An aspartate in a surface loop, just past a helix bearing exposed valine and leucine side chains, marked the site on this target, a putative PIN family toxin from a Synechococcales toxin-antitoxin system. The binder was a nanobody. Structures and binding changes alike were computed, not measured, and reflect how each variant's interface fared in prediction.

Target sequence: MRRVRVFFDTNVLVSAFLARGLCADLLRLVLAEHTLVSSEVVISELREVLSRKGKLPIAQIHAIETFLRDQPIAPRPEQTLELGLIDADDEWVVASAVLIDADLFVTGDQGVLACVAPPIPIINPRGCWEQLRSPG

Starting nanobody: QVQLVESGGGLVQAGGSLRLSCAASGITISTYRMAWYRQDPGKQRALVARIHSGNLTAYDDSVKGRFTISRDNAKNTVHLQMNSLKPEDTAVYYCNAYLGYGDPDYWGQGTQVTVSS

Residues are numbered sequentially along each chain, not by an antibody scheme. Each trial edited the parent, meaning the best design so far.

The first trial was R50L, in CDR2. The binder's R50 formed a salt bridge with that aspartate, target D101, and hydrogen bonded to the backbone of target V98 and L99. With leucine there, the binder was predicted to fall far short of the parent. No reliable binding position emerged, probably because a hydrocarbon side chain can supply neither the charge nor the hydrogen bonds.

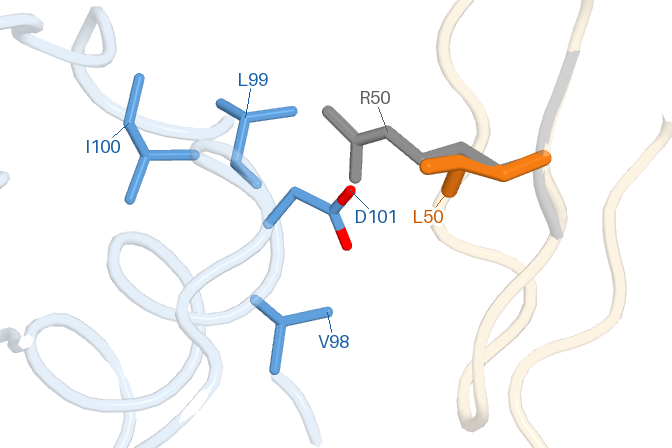
R50L laid onto the parent's pose near target V98, L99, I100 and D101, with the old side chain gray, the new one orange and target residues blue. Throughout, dashed lines are the polar contacts of just the one model drawn; some don't hold up in repeat predictions, and the text doesn't count them.

S53L, also in CDR2, replaced a serine that only grazed target P119. Predicted affinity was much lower, and the nanobody's placement became uncertain. There may have been too little room for leucine beside this loop.

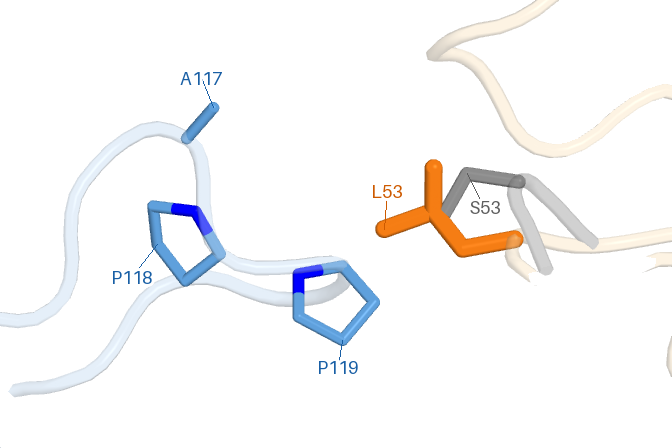
S53L laid onto the parent's pose beside target A117, P118 and P119.

Y101R altered CDR3. The binder's Y101 lay against target V4, D103, L104, Q131 and L132, and its backbone hydrogen bonded to that of target D103. The modelled result was a large regression, with no dependable pose. Although an aspartate was nearby, a charged side chain probably suited the valine and leucines poorly.

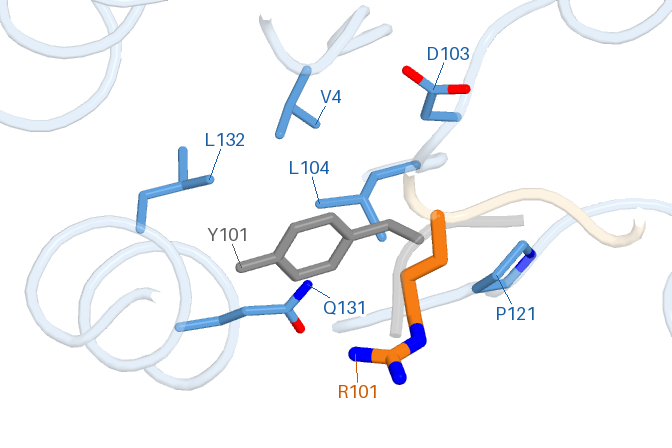
Y101R among target V4, D103, L104, P121, Q131 and L132.

Y101K put lysine in place of the same tyrosine. It greatly weakened predicted binding and left the complex ill defined. Like arginine, lysine offers a flexible, charged chain where a broad ring seemed to fit.

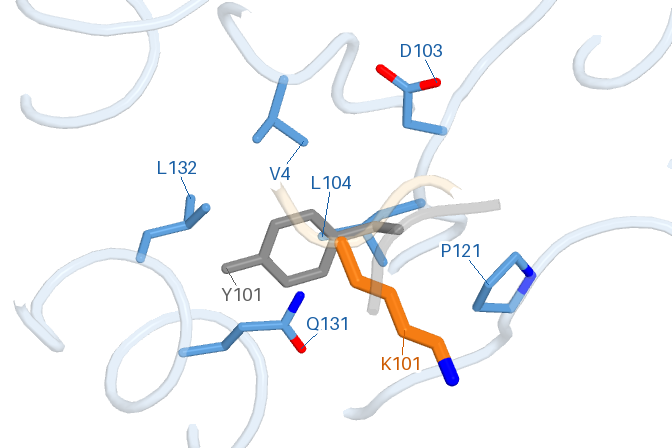
Y101K among target V4, D103, L104, P121, Q131 and L132.

S53Y returned to the serine at the edge of target P119. This variant was expected to bind far less well than the parent, and it could not be placed with confidence. Leucine and tyrosine differ in chemistry but both outsize serine, which suggested crowding.

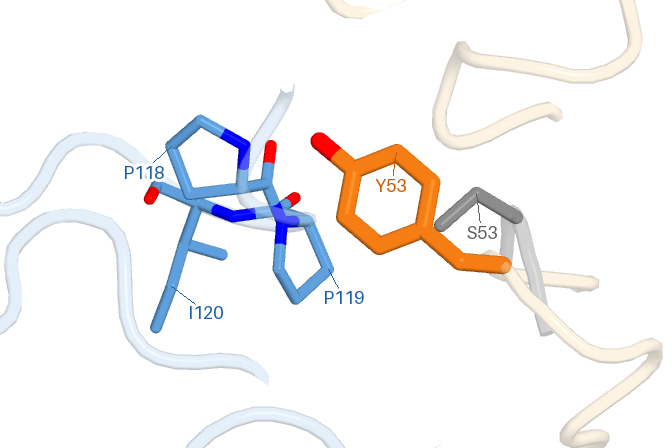
S53Y laid onto the parent's pose beside target P118, P119 and I120.

Y101F removed only the hydroxyl from the binder tyrosine nestled against target V4, L104 and L132. Computed affinity was lower, though the drop was smaller than with arginine or lysine. The pose was again unreliable. The ring apparently supplied part of what this position needed, and the hydroxyl something more.

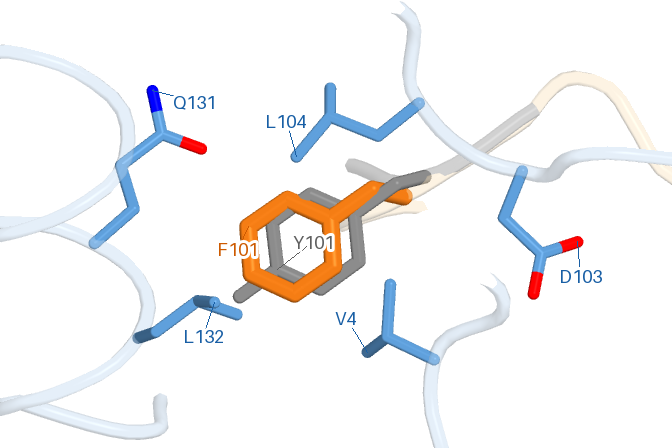
Y101F among target V4, D103, L104, Q131 and L132.

Y98V changed another CDR3 tyrosine, which rested against target R2 and D103 and hydrogen bonded to the latter. The prediction was a steep decline from the parent, without a settled binding position. Valine is short and has no hydroxyl, so it probably lost both the reach and the hydrogen bond.

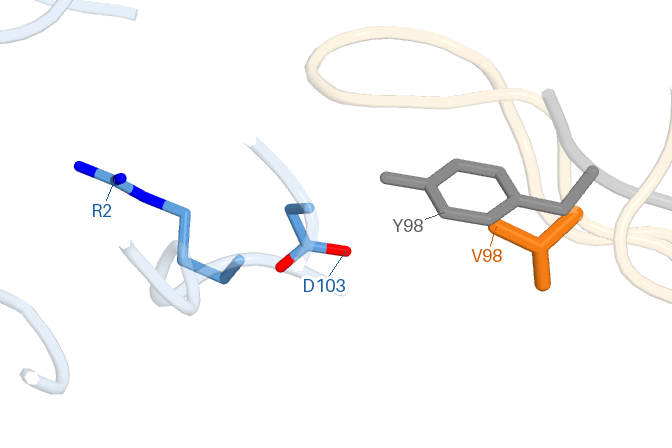
Y98V near target R2 and D103.

R50I revisited the arginine that joined target D101 to the backbone of V98 and L99. The edit sharply weakened modelled binding, and no trustworthy complex resulted. Isoleucine fared as leucine had, implying that hydrophobic bulk could not replace these polar interactions.

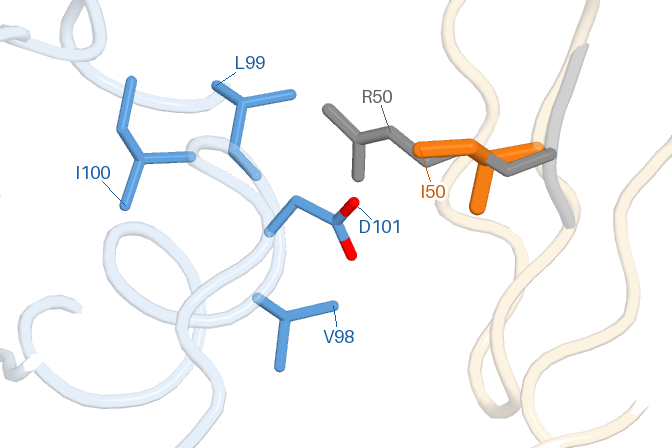
R50I laid onto the parent's pose near target V98, L99, I100 and D101.

T31R, in CDR1, replaced a threonine that had no consistent contact with the target. With arginine there, the binder was predicted to outbind the parent by a wide margin. The new side chain lay against target A117, apparently reaching a loop that threonine could not. It formed no salt bridge, and this modest contact did not fully explain so large a gain. The T31R design became the parent.

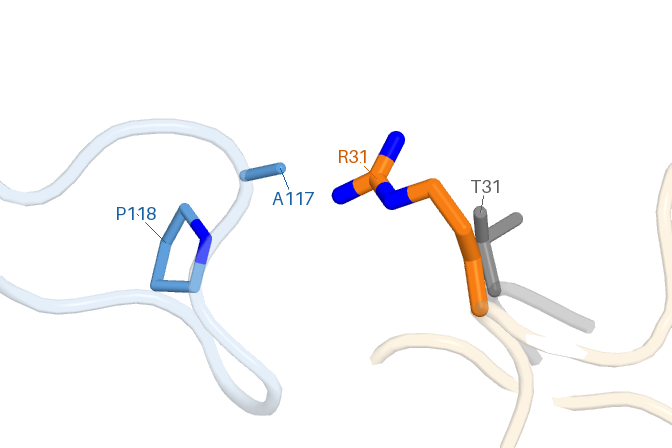
T31R beside target A117 and P118.

R33L was made on that new parent. The binder's R33, in CDR1, pressed against target D101 and formed a salt bridge with it, alongside R50. Predicted affinity fell a long way, and the binding position became doubtful. The aspartate seemed to need both arginines as partners.

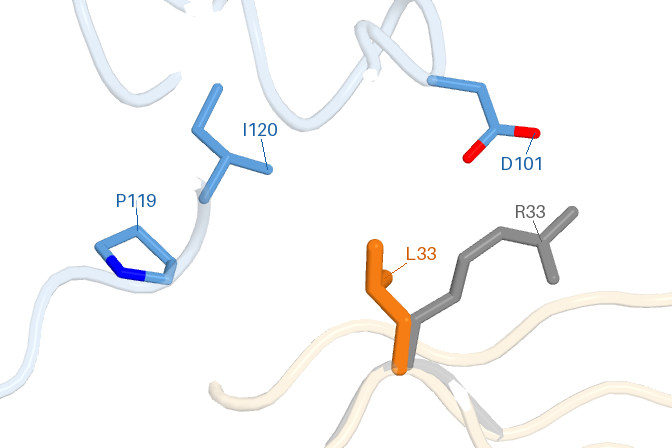
R33L laid onto the parent's pose near target D101, P119 and I120.

H52L replaced a CDR2 histidine that sat against target V98. In the computed comparison it was a major step down, with no credible pose. Leucine might seem a natural partner for valine, and the contacts did not explain the loss. Histidine's flat shape or polarity may have mattered.

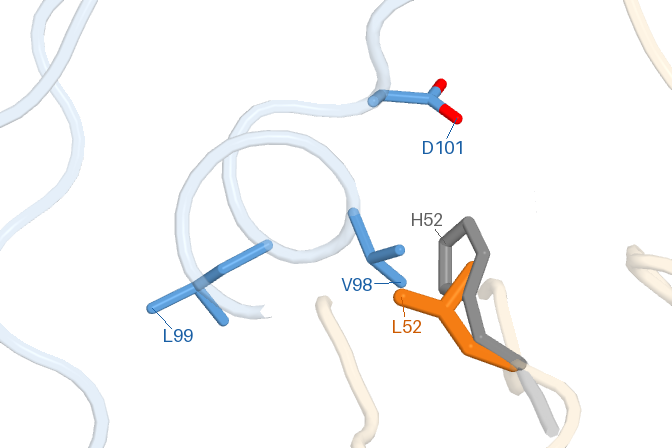
H52L laid onto the parent's pose near target V98, L99 and D101.

R31S shortened the binder arginine that touched target A117. It greatly weakened predicted binding, and the nanobody's position was left unresolved. Serine, like the original threonine, was probably too short to reach the loop.

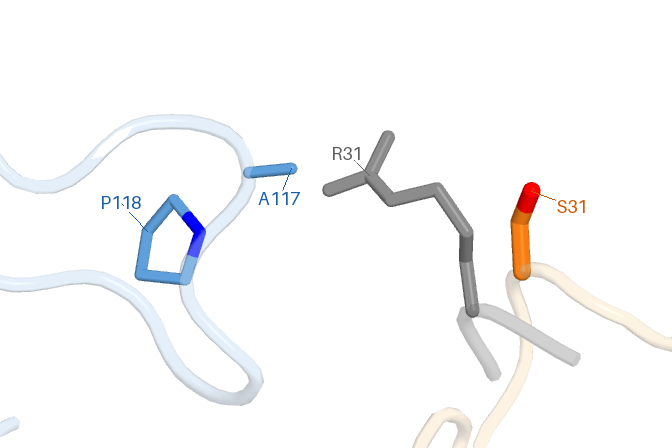
R31S beside target A117 and P118.

Y101M replaced the binder's Y101, which in this parent kept its earlier contacts and also hydrogen bonded to the backbone of target Q131. The variant was expected to trail the parent by far, and it lacked a convincing pose. Methionine is hydrophobic but has neither ring nor hydroxyl, so nonpolar character alone appeared insufficient.

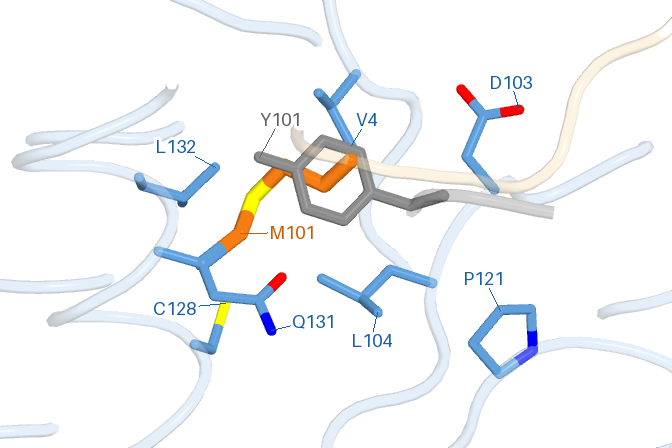
Y101M among target V4, D103, L104, P121, C128, Q131 and L132.

D103Y changed the binder's own D103, a CDR3 residue that just brushed target P121. Predicted affinity was higher. The tyrosine now lay against P121, while binder L56 lost a contact with target L81. Aromatic rings stack well on proline, which probably made tyrosine a better neighbor than a carboxylate. The edit joined T31R in the parent.

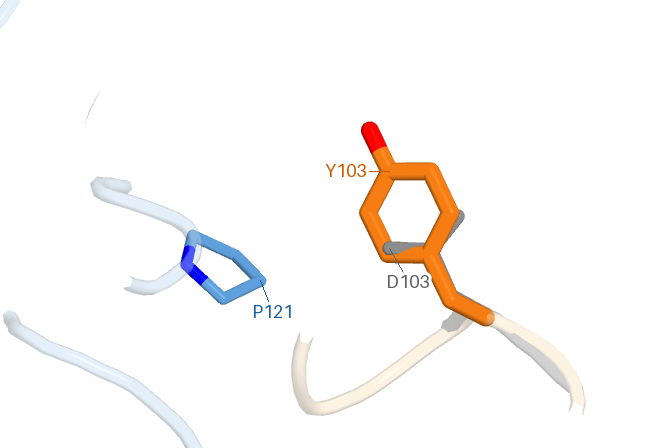
Binder edit D103Y beside target P121.

R33L was then tried on the T31R/D103Y parent, again removing a salt bridge to target D101. The modelled outcome was a large regression, with no well-defined complex. The added contact at target P121 evidently could not make up for the missing arginine.

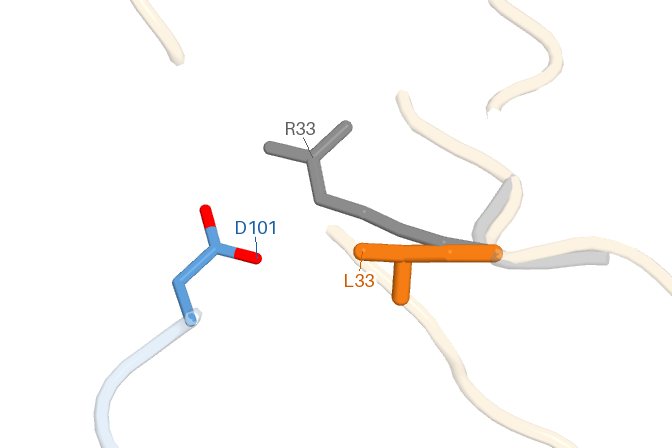
R33L laid onto the parent's pose near target D101.

The best design overall was T31R/D103Y, predicted to bind far better than the starting nanobody and with a confidently modelled interface.

Final nanobody: QVQLVESGGGLVQAGGSLRLSCAASGITISRYRMAWYRQDPGKQRALVARIHSGNLTAYDDSVKGRFTISRDNAKNTVHLQMNSLKPEDTAVYYCNAYLGYGYPDYWGQGTQVTVSS

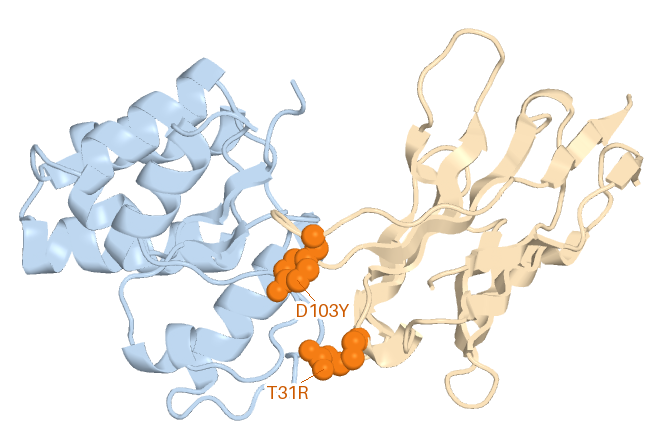
The final complex, with the target pale blue, the binder pale orange and the side chains changed by T31R/D103Y as orange spheres.

Against this target, the predictions favored arginines at binder positions 33 and 50, both paired with target D101, with R50 also bonding to the backbone of V98 and L99. They favored tyrosine at binder 98, hydrogen bonded to target D103, and at binder 101, where even phenylalanine fell short against the patch around target V4, L104, Q131 and L132. Histidine was preferred to leucine at binder 52, beside target V98.

The predicted gains came where the starting side chains made little or no contact: a long arginine at binder 31 reached target A117, and an aromatic ring at binder 103 met target P121. Not every such position welcomed bulk, since binder 53 did best as a small serine. The changes to avoid, by these predictions, were aliphatic replacements for the arginines at 33 and 50, loss of either established tyrosine, a short side chain at 31 and a large one at 53.